The target is a DUF5082 domain-containing protein from Latilactobacillus graminis.

Target sequence: MEQAAIGREIAQMSSKVGSLFASSATDTAKRNQLKKALEKLNRLTDPFSDEISKANEVLLIETNDWNGDRKDKAEEAIDSLAKSLSSLKNKLEDAKGDIEAEIGSLNGKINAHNNTMAALKKLISSKTNEMKHLND

Starting minibinder: EDDEEEYVKDKSNKYLSSFAKIVRRFLKSSKKKNDKKLRKKLEKFYKKVTKARKLLKKIVKELKKIDKAKKDKDDDD

The predicted pose of the binder on its target:
């Protein structure tokens, strides 16, 4: 009777360990996939940001020996495009931040699962020894 | 609706098309020596923006792949 109750506890904890292991493995695979995707994205967004910076440096070129309507329209077009590119750059940084936050969330889930598994494994070990003592 | 990816693509195309029209019109009509500095500035800016646009197209493709991976089923039974 007492031995059967301990055996049921061990079986329940062992089942939970298996479930946590599967969840941790799934979350780890997803996190690794997102990390790899973020690396690929950074290899593209870094030179994109560099080109925007170089374009903004061009805006500093003096054209003060210029007058009239054509200069005004050309400078308006340059300014509008530079602002649009800066806005796009900021949105891309926001998207990368969202990916990084999801990676962080997955890391938290993985750590929680692993900690619970470790605690359950210790309890299984203790209960197994207790049951052995009863058999003796 | 893919709001961020379509927004990025639509805005970049709209502004680049508008800028390209202005640059082409200016270059066609530019015959004065006083135009040389502004012409050079426009050409330099256009080259940088064109390179950025090419990179942006690749970035949008990668974002679409990432969004698909994030939306793939967590719920596999």
């Amino acid at each position: 009777m007492e031995q059967a109750a301990i055996g049921r506890e061990i079986a329940q904890m062992s089942s939970k360990v298996g479930s946590l292991f599967a969840s941790s493995a799934t979350d780890t695979a997803k996190r690794n996939q997102l990390k790899k995707a973020l690396e690929k994205l950074n290899r593209l967004t870094d030179p994109f940001s560099d080109e925007i910076s170089k374009a903004n440096e061009v805006l500093l070129i003096e054209t003060n020996d210029w007058n009239g309507d054509r200069k005004d329209k050309a400078e308006e077009a340059i300014d509008s495009l530079a602002k649009s590119l800066s806005s796009l750059k900021n949105k891309l940084e926001d998207a990368k931040g969202d990916i990084e936050a999801e990676i962080g969330s997955l890391n938290g889930k993985i750590n929680a699962h692993n900690n619970t598994m470790a605690a359950l494994k210790k309890l299984i070990s203790s209960k197994t020894n207790e049951m052995k003592h009863l058999n003796d | 609706e893919d709001d961020e990816e379509e927004y990025v693509k639509d805005k970049s195309n709209k502004y680049l098309s508008s800028f390209a029209k202005i640059v082409r019109r200016f270059l066609k009509s530019s015959k004065k020596k006083n135009d040389k500095k502004l012409r050079k500035k426009l050409e330099k800016f256009y080259k940088k923006v064109t390179k950025a646009r090419k990179l942006l197209k690749k970035i949008v493709k990668e974002l679409k792949k990432i969004d698909k991976a994030k939306k793939d089923k967590d719920d596999d039974d």

All structures and binding effects here come from scored predictions of the complex, not from measurement.

Problem: The starting binder is the reference. What do the substitutions S12L, F26M and E62T do to it?

Solution: They are expected to hurt greatly. In the reference, S12 grazes target L88, F26 rests on target R70, and E62 lies against target L44. The variant has no reliable pose, so the cause cannot be traced.

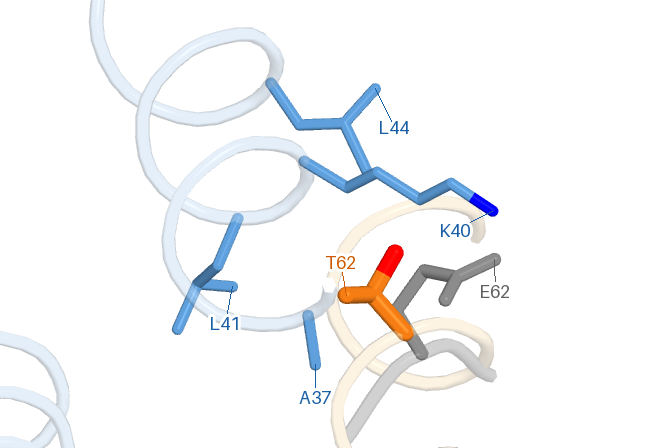
E62T near target A37, K40, L41 and L44, with the old side chain gray, the new one orange and target residues blue. Dashes in these pictures mark polar contacts in a single prediction; the text goes by what most predictions agree on, which may be fewer bonds.

Problem: How does K48H, in the binder's second helix, compare?

Solution: It is superior by the score and becomes the reference. Histidine keeps lysine's packing on target K54 and A55 and adds a hydrogen bond to target E51. That bond, and perhaps less positive charge beside target K54, may explain the gain.

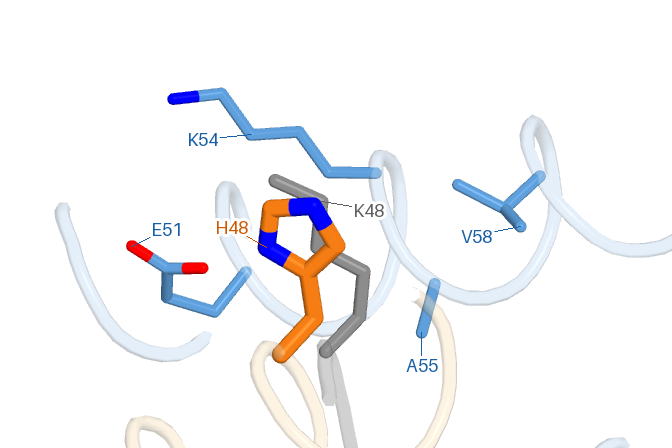
K48H with target E51, K54, A55 and V58.

Problem: What follows from I59Q and L63I, farther along that helix?

Solution: The pair is far inferior by the score. Binder I59 sits among target L41, L44, T45, F48 and L92, while binder L63 touches target L41. A polar glutamine plausibly suits this greasy patch poorly, but no dependable pose emerges, and neither substitution is tested alone.

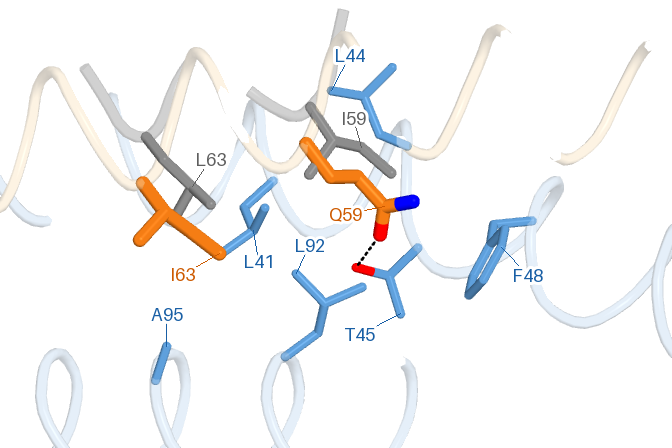
I59Q and L63I with target L41, L44, T45, F48 and L92.

Problem: What about A69I, near the end of the second helix?

Solution: This is expected to help, and is carried forward. Alanine only brushes target K30, Q33 and L34, whereas isoleucine packs against Q33 and L34, probably filling unused space. Elsewhere, binder Y15 gains a hydrogen bond to target S84, and binder E62 a salt bridge to target K40.

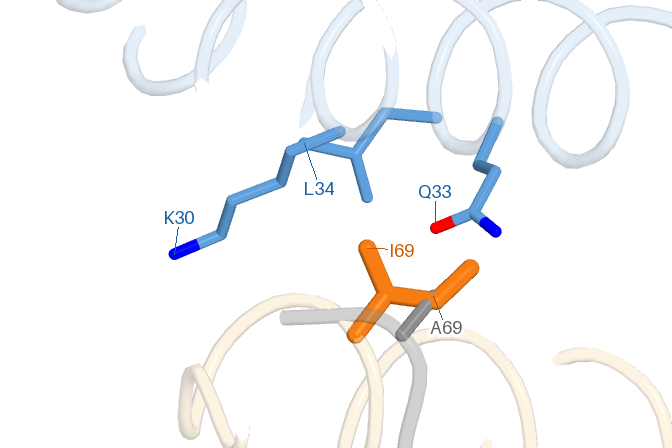
A69I with target K30, Q33 and L34.

Problem: How do K41H and A52Y fare together?

Solution: They are expected to hurt badly. In the reference, binder K41 forms salt bridges with target E62 and D65, and binder A52 nestles against target F48 and I52. A shorter, mostly neutral histidine could lose the bridges, and tyrosine could be too bulky, but without a trustworthy pose both ideas are conjecture.

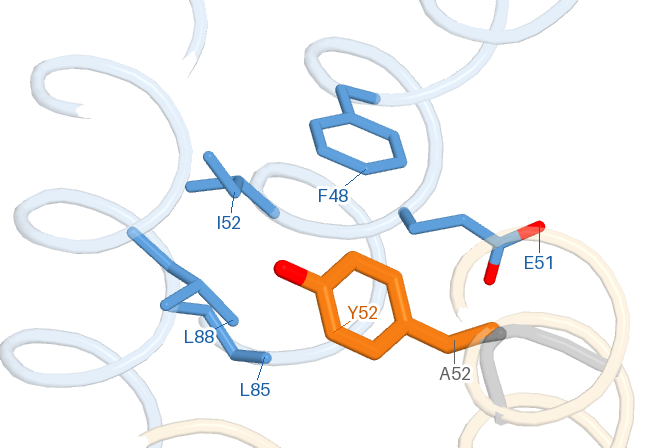
A52Y with target F48, E51, I52, L85 and L88.

Problem: What is the effect of K70M?

Solution: It is about level by the score, so the reference stands. Methionine retains the backbone hydrogen bond to target K30 and adds packing on target L34, I99 and E102. However, binder Y7 and Y15 lose hydrogen bonds to target S87 and S84, which may offset the gain.

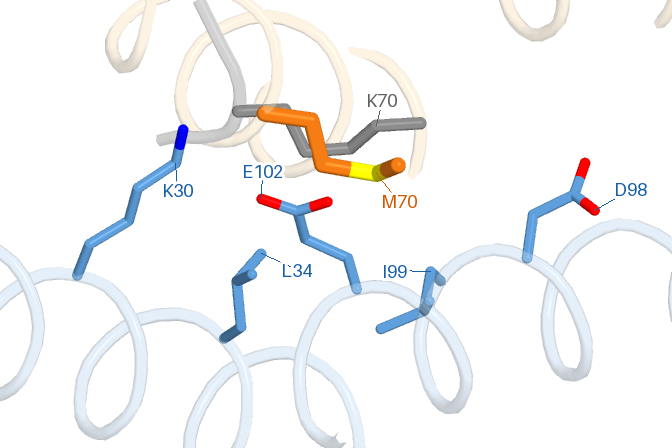
K70M with target K30, L34, I99 and E102.

Problem: What happens with D35E in the binder's loop and L42Y in its second helix?

Solution: The variant is superior by the score, and both substitutions are kept. Neither acid at position 35 has a lasting target contact. At 42, leucine leans on target W66, while tyrosine lays its ring against target I78. On the first helix, L16 gains packing on target L81 and L85, although Y7 and Y15 lose their hydrogen bonds. Improved hydrophobic packing is a plausible reason, but the credit cannot be divided.

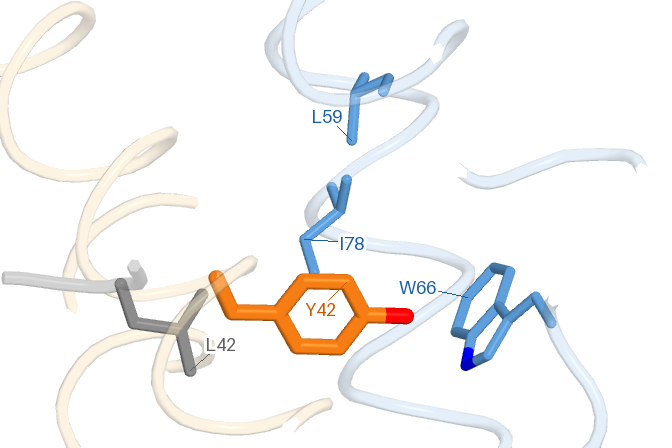
L42Y with target L59, W66 and I78.

Problem: How does the reference respond to E4K and E62M?

Solution: No real change is expected, and neither is adopted. Binder E4 lies near the like-charged target D98; lysine removes that repulsion but finds no steady partner. Methionine at 62 packs on target A37, K40 and L41, where glutamate makes only glancing contact. The contacts do not explain why these apparent gains yield nothing.

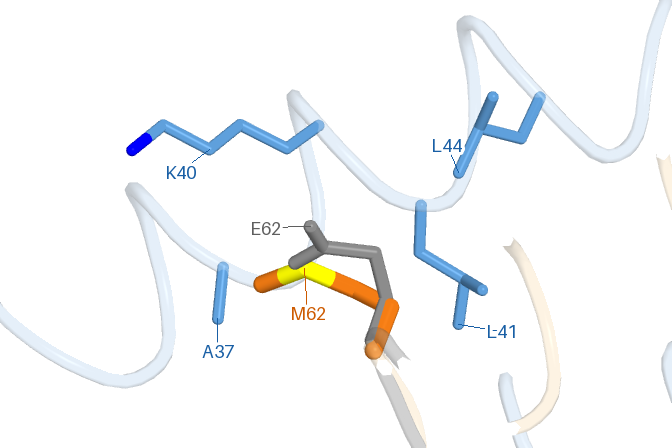
E62M with target A37, K40, L41 and L44.

Problem: What comes of combining K32F, L38H and A52L?

Solution: This set is expected to hurt. Loop position 32 has no stable target contact with either residue. Histidine at 38 gives up leucine's packing on target W66. Leucine at 52 extends alanine's contact with target F48 to E51 and I52, but binder L16 loses target L81 and L85, and binder F19 loses target S80. The losses may outweigh the added packing.

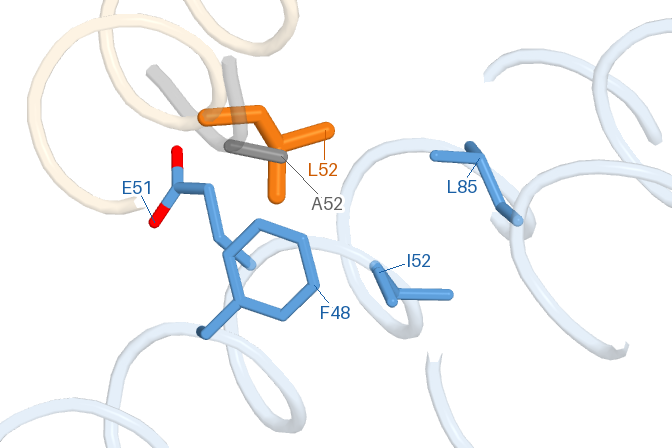
A52L with target F48, E51, I52 and L85.

Problem: And F19L, A52M and E62I together?

Solution: They are expected to help, and all three enter the reference. Position 19, in the first helix, moves from target S80 and L81 to L81, A82 and L85. Methionine at 52 reaches beyond target F48 to E51, I52 and L85. Isoleucine at 62 settles on target A37, K40 and L41. Binder Y15 also gains packing and a backbone hydrogen bond at target L81, though binder L16 and V23 lose contacts. Fuller nonpolar coverage probably helps, but no single substitution can claim the gain.

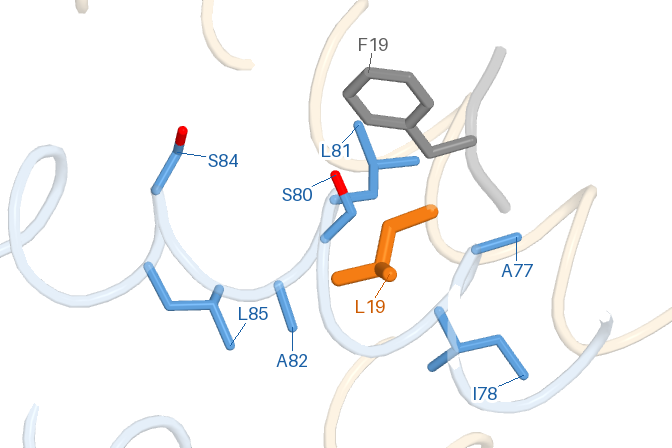
F19L with target S80, L81, A82 and L85.

Problem: What do Y15Q and K70M do as a pair?

Solution: The result is far inferior by the score. Binder Y15 packs on target L81, S84, L85 and L88 and hydrogen-bonds to the backbone of L81 and L85; glutamine merely skims S84. Methionine at 70 adds target L34 and I99 but drops the backbone bond to target K30. Since K70M was neutral on an earlier reference, suspicion falls on the lost tyrosine.

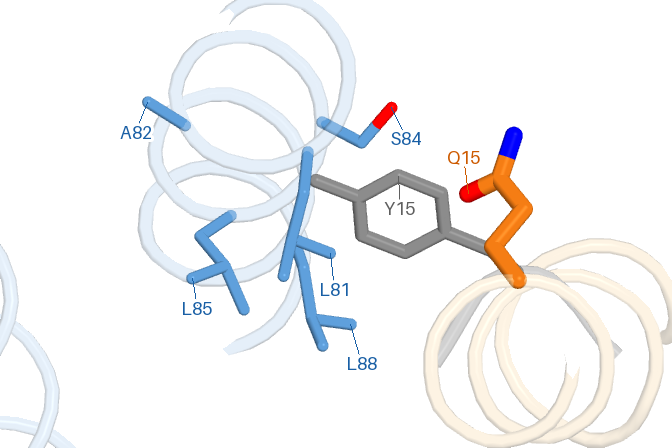
Y15Q with target L81, S84, L85 and L88.

Problem: What does Y15Q do alone?

Solution: It is expected to hurt, though less than the pair. Glutamine makes a hydrogen bond to target S84, but tyrosine's packing and backbone bonds disappear, and binder L16 loses target F48 and L88. One polar bond seems a poor replacement for a ring spread across several leucines.

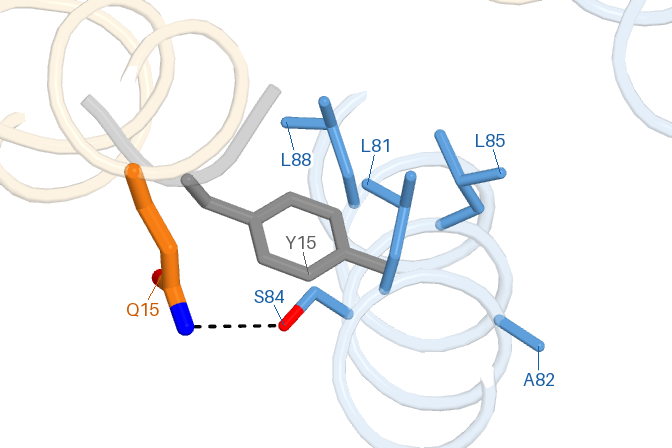
Y15Q with target L81, A82, S84, L85 and L88.

Problem: How does F45Y, in the second helix, perform alongside K70M?

Solution: This variant is inferior by the score. Tyrosine touches the same target A55, L59 and I78 as phenylalanine, so its hydroxyl may be unwelcome in nonpolar surroundings. Methionine at 70 gains target L34 but loses the bond to target K30, and binder Y15 loses its hold on target L81. The blame cannot be assigned to one substitution.

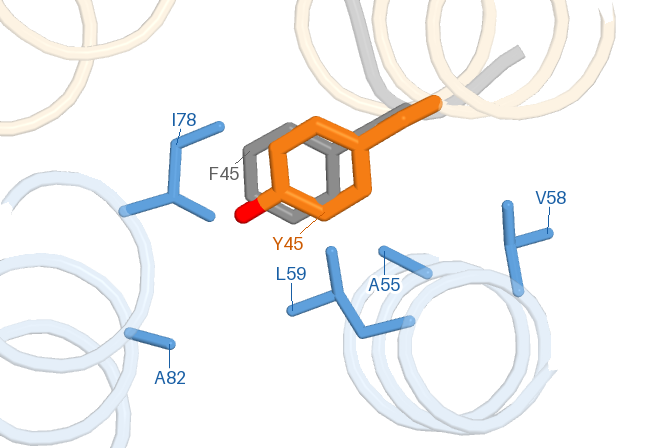
F45Y with target A55, L59 and I78.

Problem: What is the outcome of V8A, E35N and I62L?

Solution: They are expected to hurt severely. Alanine at 8, early in the first helix, loses valine's packing on target K91 and L92. Asparagine at 35 loses a faint touch on target D65, and leucine at 62 keeps target K40 and L41 but not A37. The pose shifts, perhaps because packing thins on both helices.

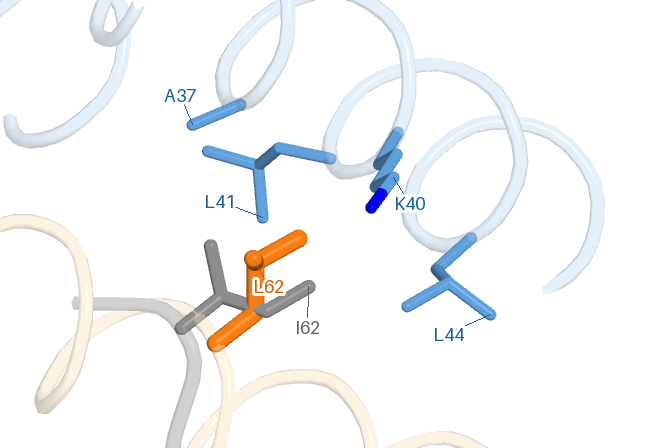
I62L with target A37, K40, L41 and L44.

Problem: What difference does I22L, in the first helix, make?

Solution: The two designs are roughly tied by the score, and the reference is unchanged. Both residues pack on target A77 and I78, suggesting that this spot accepts either branching pattern.

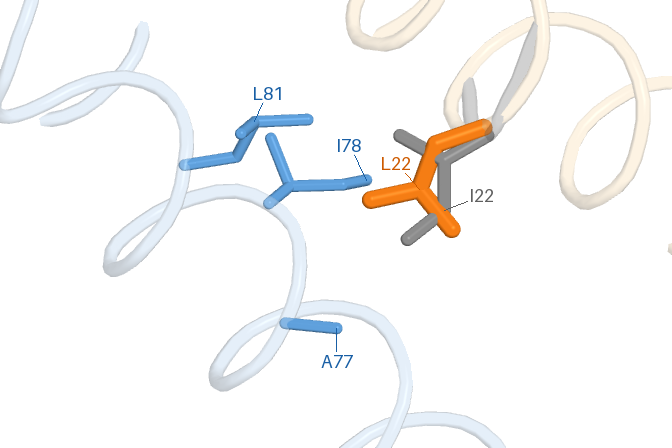
I22L with target A77, I78 and L81.

Problem: How do V23A and F26W, also in the first helix, compare with the reference?

Solution: They are far inferior by the score. Alanine no longer reaches target I78, and tryptophan lies on target L59 rather than on A74, where phenylalanine sits. Binder Y15 also loses both hydrogen bonds to the target backbone. Shrinking one side chain while enlarging its neighbor may unseat the helix.

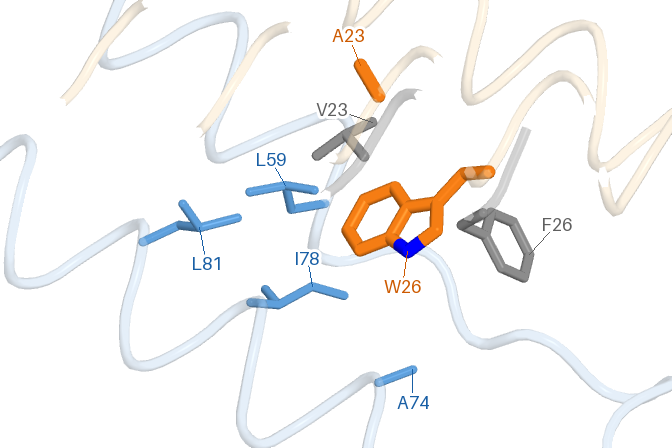
V23A and F26W with target L59, A74, I78 and L81.

The best design carries F19L, D35E, L42Y, K48H, A52M, E62I and A69I. It is far superior to the start by the score, and its interface is predicted with confidence.

Final sequence: EDDEEEYVKDKSNKYLSSLAKIVRRFLKSSKKKNEKKLRKKYEKFYKHVTKMRKLLKKIVKILKKIDKIKKDKDDDD

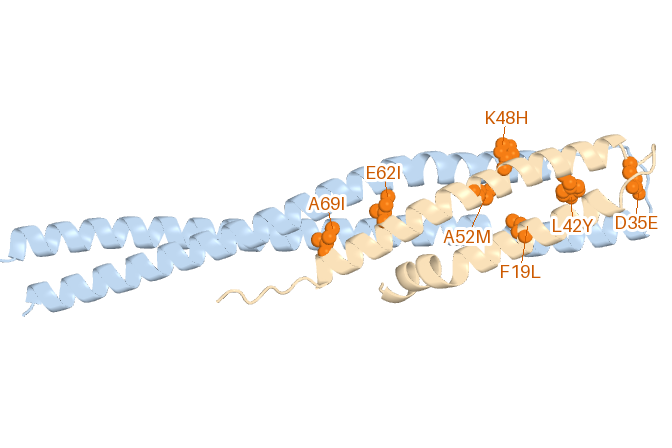
The final complex, with the target pale blue, the binder pale orange and the side chains that differ from the start as orange spheres.

The predictions favor broad nonpolar coverage of the target's helices. On the binder's first helix, they favor tyrosine at 15 against target L81, S84, L85 and L88, with V8, L19, V23 and F26 packing to either side and isoleucine or leucine at 22. On the second helix, Y42 and F45 cover target I78, M52 and I59 surround target F48, and I62 and I69 follow the stretch from target L41 back to K30. Polar residues have a place too: binder H48 bonds to target E51, and binder K41 to the backbone of target L59 and I61.

The clearest individual preferences are histidine over lysine at 48, isoleucine over alanine at 69, and tyrosine over glutamine at 15. The others rest on combined substitutions or on modelled contacts alone. With that caution, the predictions argue against polar groups at binder positions 45 and 59, alanine at 8 and 23, replacing F26 or K41, and a large ring at 52. Extra contacts alone, as with methionine at 70, do not guarantee better predicted binding.